Biochemist: A glutamate sits on a loop of our target, a GCN5-related N-acetyltransferase from Alphaproteobacteria, with a nanobody's CDR2 loop modelled against it. Numbering runs sequentially along each chain, with no antibody scheme.

The target is: MESGDRPAAEARWLKLTRKSLPAVARARRWPVEADHCFQRIFLDTACDGVWYDRIPGRPAYAHADRALLDRAIALAEAALADEVDLAALNRRSLTWRRKRTVPLTGS

The starting nanobody is: QVQLVESGGGLVQAGGSLRLSCAASGSISNIYVMGWYRQAPGKQRDFLAVITSKGIANYADSVKGRFTISRDNAKNTAYLQMNSLKVEDTAVYYCAAYIFTGRITSYWGQGTQVTVSS

Predicted structure:
Amino acid sequence: MESGDRPAAEARWLKLTRKSLPAVARARRWPVEADHCFQRIFLDTACDGVWYDRIPGRPAYAHADRALLDRAIALAEAALADEVDLAALNRRSLTWRRKRTVPLTGS
Amino acid sequence: QVQLVESGGGLVQAGGSLRLSCAASGSISNIYVMGWYRQAPGKQRDFLAVITSKGIANYADSVKGRFTISRDNAKNTAYLQMNSLKVEDTAVYYCAAYIFTGRITSYWGQGTQVTVSS
């Protein structure tokens, strides 16, 4: 596990998801604008499923392995450049979460 | 399968310039994001720059103003122009490519050595 610029990677992730992406969300007419929505979308996409199933703690960005965090950051960078279909990624994330049996079905 | 090959590294005096290239090959049509990282002896890998397929770039604060990332999508190649090099820039420089084919996958090169002498 690499620990060199881990704090800088986490800081970049937080800047993207808490500041940069929310700032453009309304102009881009995205279906979400809150930081936790962006974090969900990109971590789920990087995990190819609900990130709870791959990341062993919270907050997720602090417990994701470095390769996973880097993939999530790359997705966020592409989204900021308006190069991903954010609405489609959001729908895919929500679809994965609706198929989980316990948290989504009222337990 | 995707392969990345870095080139352009070498020995340069402080204040000098180098241009690194990273050519991607294999069974791909489009690469979402390409990036450059480096690893100095005894240190962890550091982020330097990324560039999207539309040419939107972002840089680490430590290299902003000195380094410029660019890409040629037709050749699936990214470049890193490094100016005003410092001894502290001595490292192995790695290229990364991030590809979305229904999932996001990362690929890495083997690295190219850059040595900056005083």

Structural biologist: Every structure and binding outcome here is a computed prediction, not a measurement. Each trial makes replacements in the baseline, meaning the best nanobody so far, and is compared with it.

Biochemist: What do T52Y and I56M do together?

Structural biologist: In CDR2, T52 hydrogen-bonds to that target glutamate, E83, and both T52 and I56 rest against target A81. Computed binding goes down sharply. The variant has no reliable placement on the target. Tyrosine may be too bulky for threonine's spot, but the two effects cannot be separated.

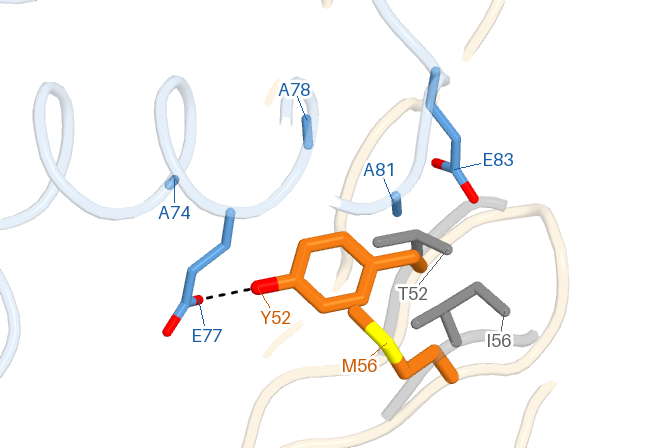
T52Y and I56M near target A81 and E83, with old side chains gray, new ones orange and target residues blue. Dashes in these pictures mark polar contacts in a single prediction; a bond that most other predictions lack is treated as absent in the text.

Biochemist: And I56S alone?

Structural biologist: The isoleucine touches only target A81. Computed binding stays about level, and the baseline stands. Serine makes no lasting contact, while binder N58 picks up target R12 and binder Q44 leaves target G4. The isoleucine's packing seems to contribute little.

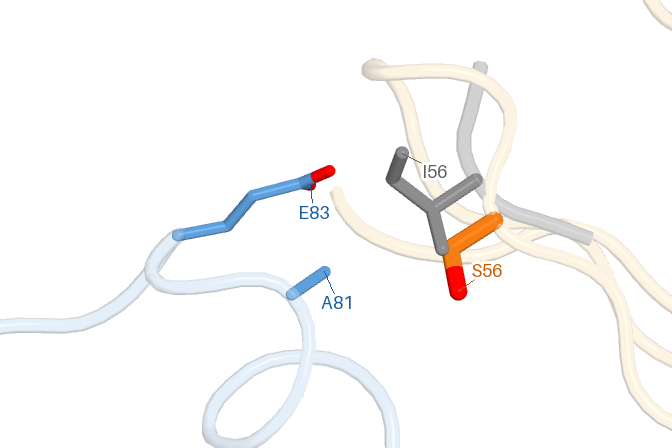
I56S beside target A81 and E83.

Biochemist: What about S53D with T105R?

Structural biologist: Binder S53 hydrogen-bonds to target E83 through both backbone and side chain, while T105, in CDR3, only grazes target R71. Computed binding goes down a long way. No dependable complex emerges. I suspect repulsion between aspartate and glutamate, though an arginine near R71 could also be unwelcome.

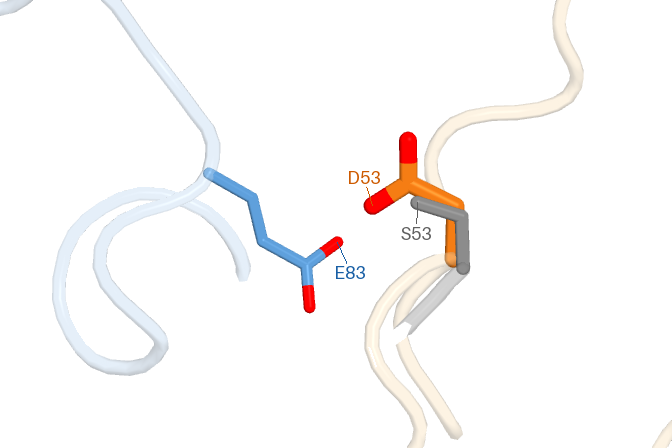
S53D near target E83, with the variant laid onto the earlier design's pose.

Biochemist: How does G102A fare?

Structural biologist: This CDR3 glycine uses its backbone to hydrogen-bond with target R92. With alanine, computed binding goes down steeply. The arrangement becomes uncertain, so contacts do not explain the loss. Alanine could in principle make the same bond, but it may alter the loop's preferred shape.

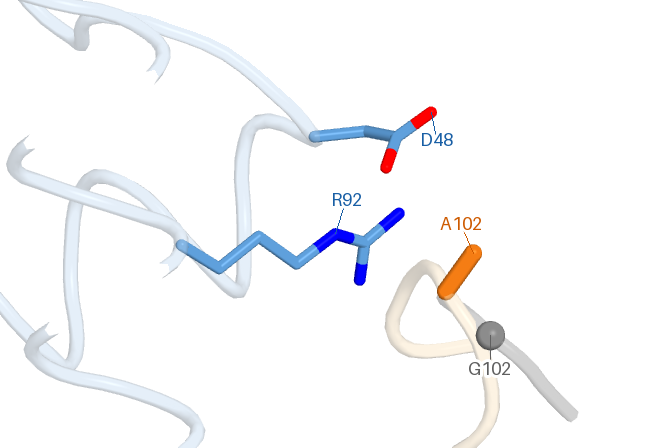
G102A near target D48 and R92, with the variant superimposed on the earlier design's pose.

Biochemist: What does S53D do by itself?

Structural biologist: It removes the hydroxyl that bonds to target E83, and computed binding again goes far down. The nanobody finds no convincing position, so this replacement is damaging even without T105R. The likely cause is trading a hydrogen-bond donor for a negative charge beside another negative charge.

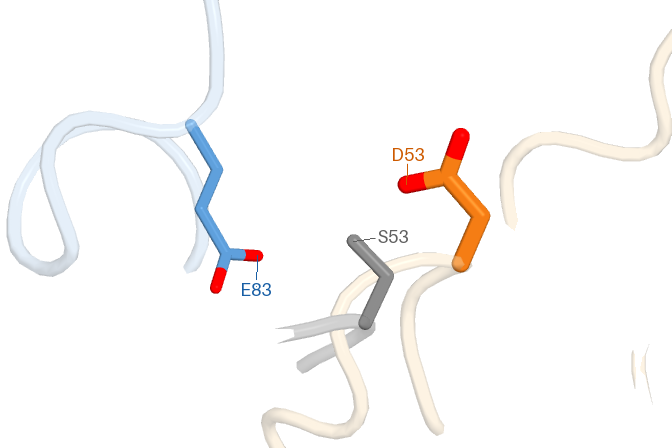
S53D next to target E83.

Biochemist: And T52E, next door?

Structural biologist: The threonine lies against target A81 and E83, hydrogen-bonding to the latter. Computed binding goes down heavily. There is no trustworthy structure to inspect, but glutamate probably repels E83 and, like tyrosine, may be too large here.

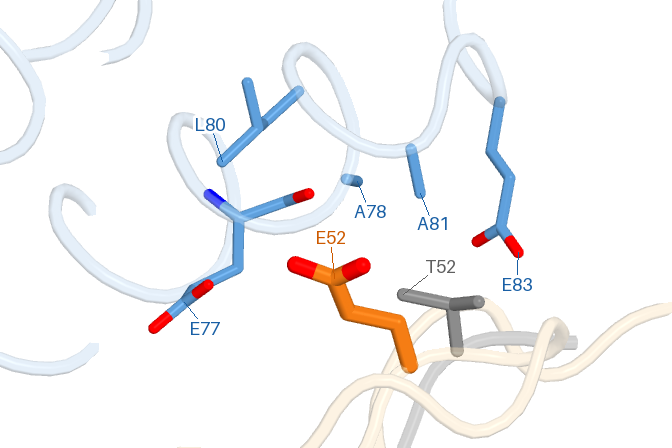
T52E among target E77, A78, L80, A81 and E83.

Biochemist: What happens with S106D?

Structural biologist: S106, in CDR3, just brushes R71 on a target helix. Computed binding goes up, and S106D joins the baseline. The aspartate forms a salt bridge with R71, which plausibly explains the gain in this design. It is the same chemical swap as at binder position 53, but here it faces an opposite charge.

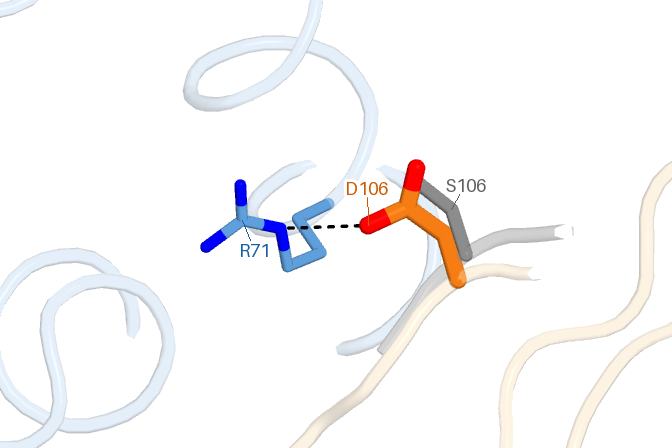
S106D beside target R71.

Biochemist: Then N58K with D106Q?

Structural biologist: N58, in CDR2, touches target R12 and hydrogen-bonds to target E77, while binder D106 holds the new salt bridge. The pair sends computed binding sharply down. No clear binding geometry remains. Glutamine lacks the charge for that bridge, and lysine may be repelled by R12, but I cannot apportion the loss.

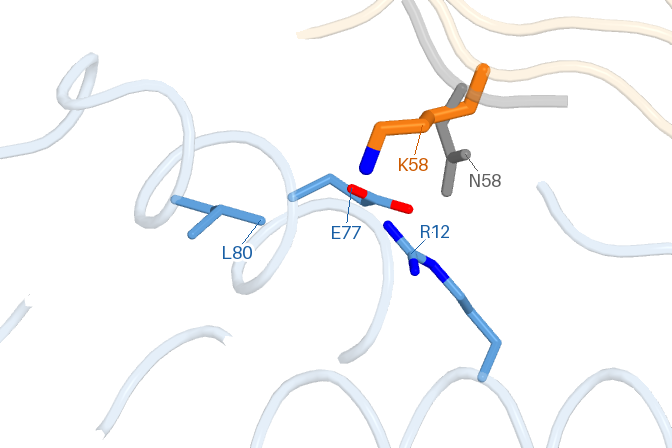
N58K near target R12, E77 and L80.

Biochemist: What comes of R103F?

Structural biologist: This CDR3 arginine leans on target D48. Computed binding goes down. Phenylalanine still reaches D48, so the contact survives, but a nonpolar ring is presumably a poorer neighbor for a carboxylate than a positive side chain is.

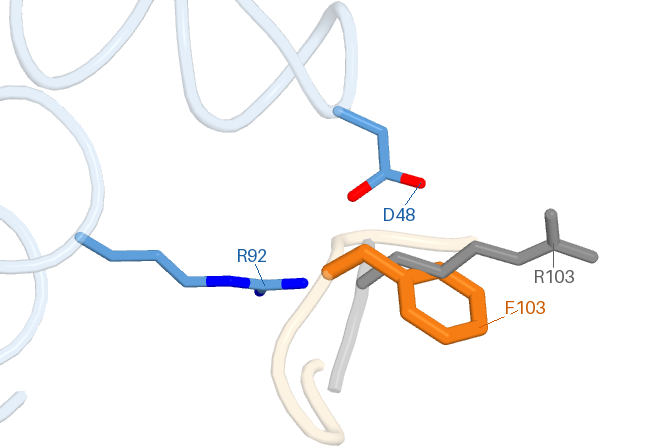
R103F near target D48 and R92.

Biochemist: How about V33R and G55R?

Structural biologist: V33, in CDR1, sits against target A74, whereas G55, in CDR2, has no consistent partner. Computed binding goes down by a wide margin. The complex is left poorly defined. An arginine may not fit where valine meets the helix, although G55R could contribute too.

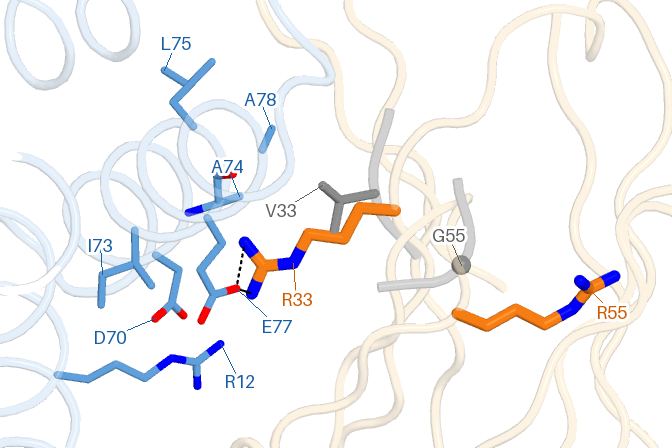
V33R and G55R with target residues including R12, D70, A74 and E77.

Biochemist: What does Y32M do?

Structural biologist: In the baseline, this CDR1 tyrosine contacts target A78 and V84. Computed binding goes up strongly, so Y32M is carried forward. Methionine gives up V84 and lies along target A74, L75 and A78, while binder F100 also gains L75 and binder Q44 leaves target S3. A flexible, nonpolar chain probably fits this hydrophobic helix face better than a rigid ring.

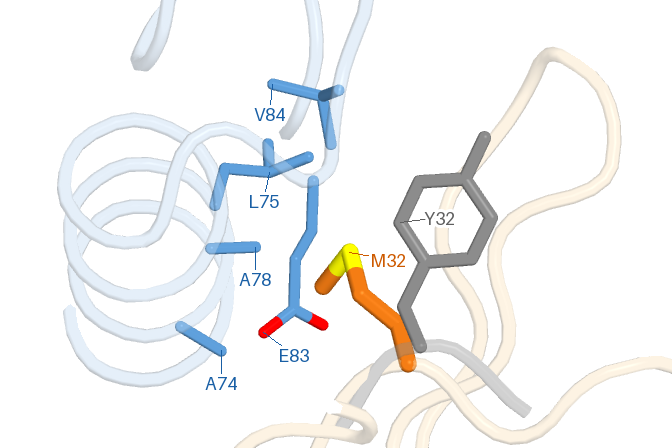
Y32M among target A74, L75, A78, E83 and V84.

Biochemist: And M32Y together with K54N?

Structural biologist: Binder M32 has those helix contacts, and K54, in CDR2, hydrogen-bonds to target E83 and the backbone of target D82. Computed binding goes down markedly. The restored tyrosine touches only target V84, and binder F100 loses target T45. Asparagine bonds to E83 and the backbone of target A81. Undoing the methionine packing could account for the drop, so K54N's own effect is unknown.

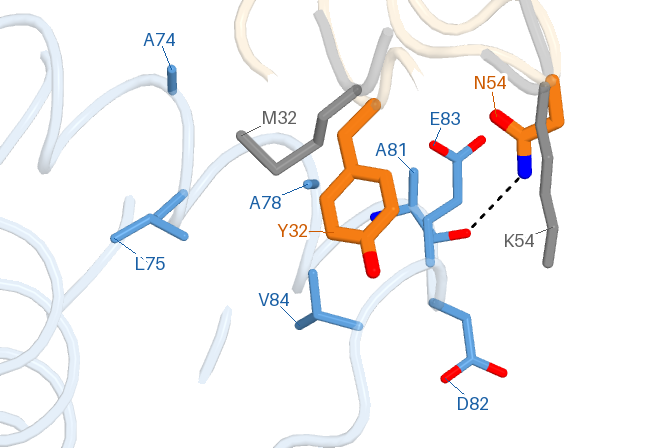
K54N and M32Y with target A74, L75, A78 and A81 through V84.

Biochemist: What about R103K with I104L?

Structural biologist: In CDR3, R103 touches target D48, and I104 nestles against target A46, R71 and L75. Computed binding goes up, and both replacements enter the baseline. Lysine only skims target D48 and R92, while leucine keeps R71 and L75.

Elsewhere, the binder's framework gains contacts: Y37 meets target D70, Q44 hydrogen-bonds to target R66, and D46 is no longer near the like charge of target D5. Binder M32 loses target A74, and binder K54 its bond to target D82. The benefit may come from this wider adjustment, and neither replacement can claim it alone.

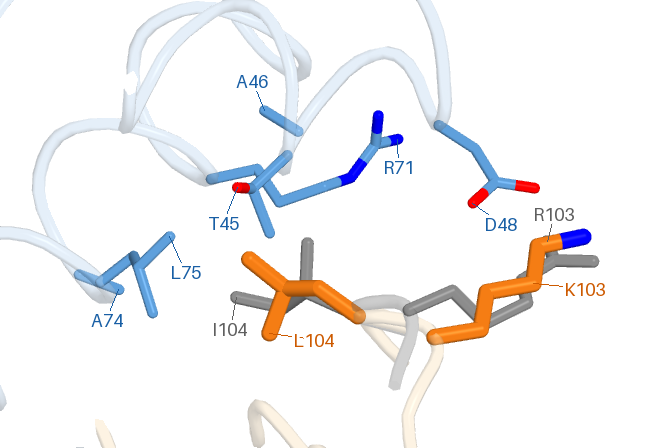
I104L and R103K near target A46, D48, R71 and L75.

Biochemist: How does S53D behave on this baseline?

Structural biologist: The serine still hydrogen-bonds to target E83. Once more, computed binding goes down drastically. The nanobody has no settled orientation, which suggests that the gains elsewhere cannot offset an acid facing E83.

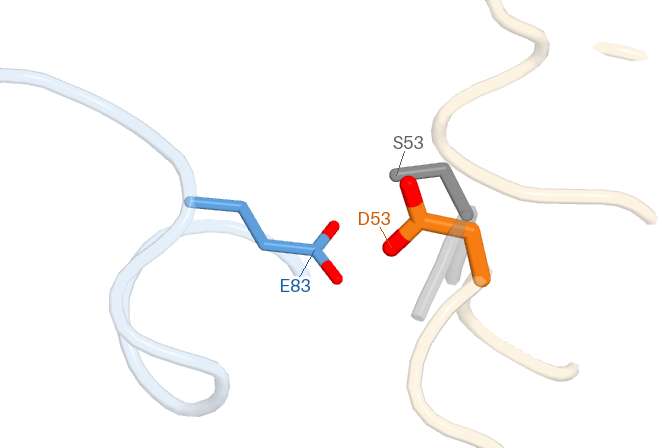
S53D alongside target E83.

Biochemist: And the reversion D106S?

Structural biologist: The aspartate is still salt-bridged to target R71. Computed binding is essentially unchanged, and the baseline keeps D106. Serine hardly reaches R71, so the bridge disappears at little apparent cost. Its value seems to depend on the rest of the interface, which has changed since it was introduced.

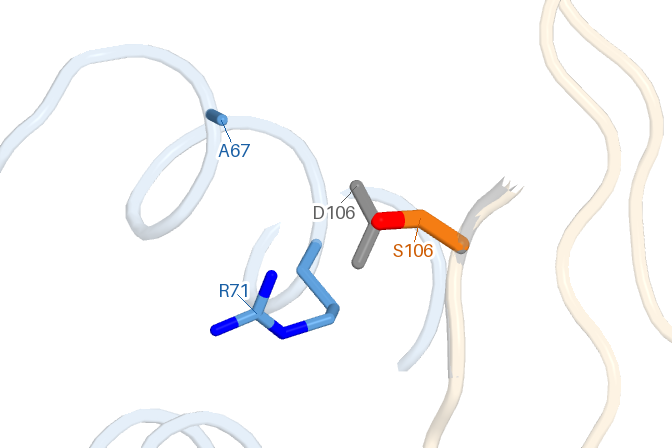
D106S near target A67 and R71.

Biochemist: What does F100H change?

Structural biologist: This CDR3 phenylalanine presses against target T45 and L89. With histidine, computed binding goes down. The smaller, more polar ring scarcely meets either, suggesting lost hydrophobic packing. Binder Y37 and Q44 also let go of target D70 and R66, and binder D46 is again close to target D5.

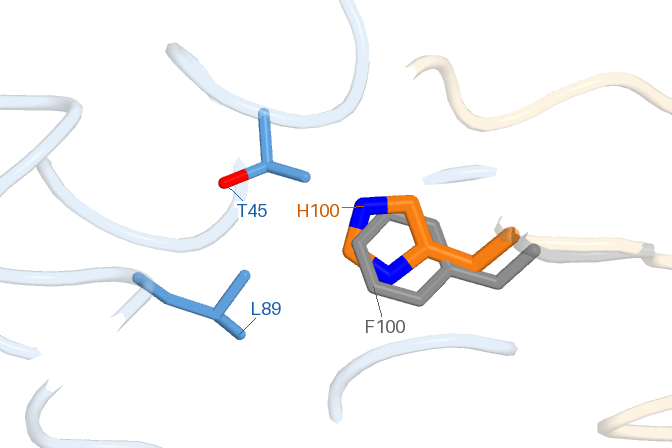
F100H beside target T45 and L89.

Biochemist: What about I56L with L104V?

Structural biologist: Binder I56 touches target A81, and binder L104 touches target R71 and L75. Here too, computed binding goes down. Both new residues keep those partners, and L56 adds target L80, so local contacts do not explain it. The framework may matter: binder Y37 and Q44 lose target D70 and R66, and binder D46 approaches target D5. Neither replacement is tested alone.

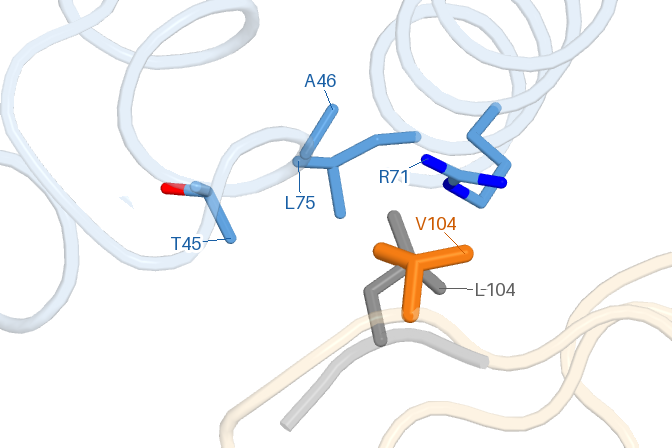
L104V among target T45, A46, R71 and L75.

Biochemist: And F100H with G102S?

Structural biologist: Binder F100 contacts target T45 and L89, and binder G102 has its backbone bond to target R92. Computed binding goes down with this pair. Histidine retains only T45, and binder Q44 loses target R66. Serine preserves the R92 bond, so that bond does not require glycine. F100H is unfavorable alone and may be enough to explain the result.

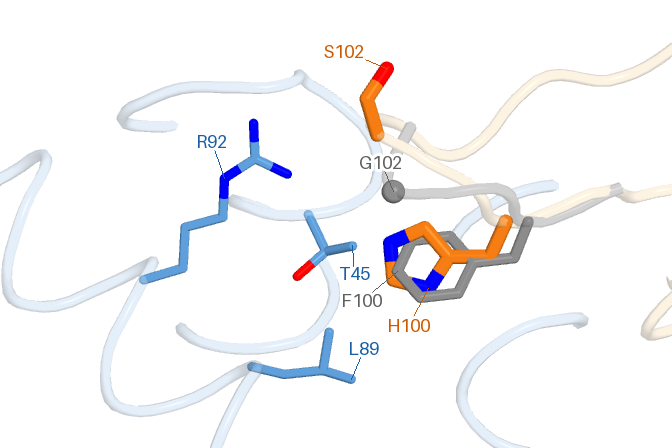
F100H and G102S near target T45, L89 and R92.

Biochemist: Which design is best overall?

Structural biologist: The one carrying Y32M, R103K, I104L and S106D. Relative to the start, computed binding goes far up, and the interface is predicted with confidence.

Its sequence is: QVQLVESGGGLVQAGGSLRLSCAASGSISNIMVMGWYRQAPGKQRDFLAVITSKGIANYADSVKGRFTISRDNAKNTAYLQMNSLKVEDTAVYYCAAYIFTGKLTDYWGQGTQVTVSS

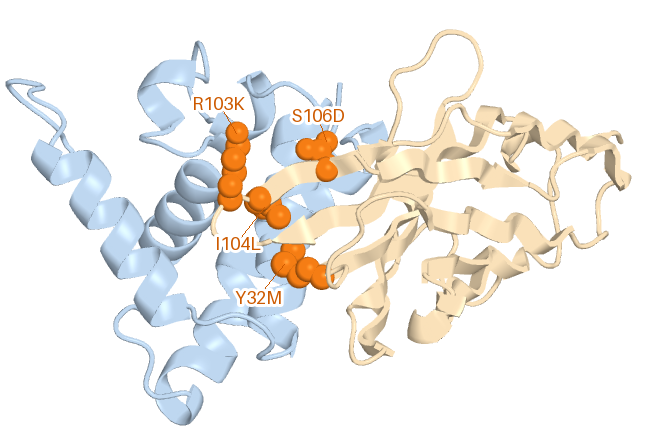
The whole final complex, with the target pale blue, the binder pale orange and side chains that differ from the start as orange spheres.

Biochemist: So what does this target want from a binder?

Structural biologist: The predictions favor nonpolar packing on its helices and small hydrogen-bond donors at its acidic loop. Methionine at binder position 32, against target L75 and A78, gives the clearest gain. Phenylalanine is preferred to histidine at binder position 100, against target T45 and L89, and binder T52 and S53 suit target E83.

In CDR3, the predictions also favor glycine at 102, and lysine at 103 with leucine at 104 as a pair, alongside framework contacts with target R66 and D70. Binder D106 complements target R71, though its benefit depends on context, and binder position 56 tolerates serine.

They argue against acids at binder positions 52 and 53, alanine at 102 and phenylalanine at 103. Tyrosine at 52, arginine at 33 and lysine at 58 are also suspect, but that evidence comes only from paired replacements.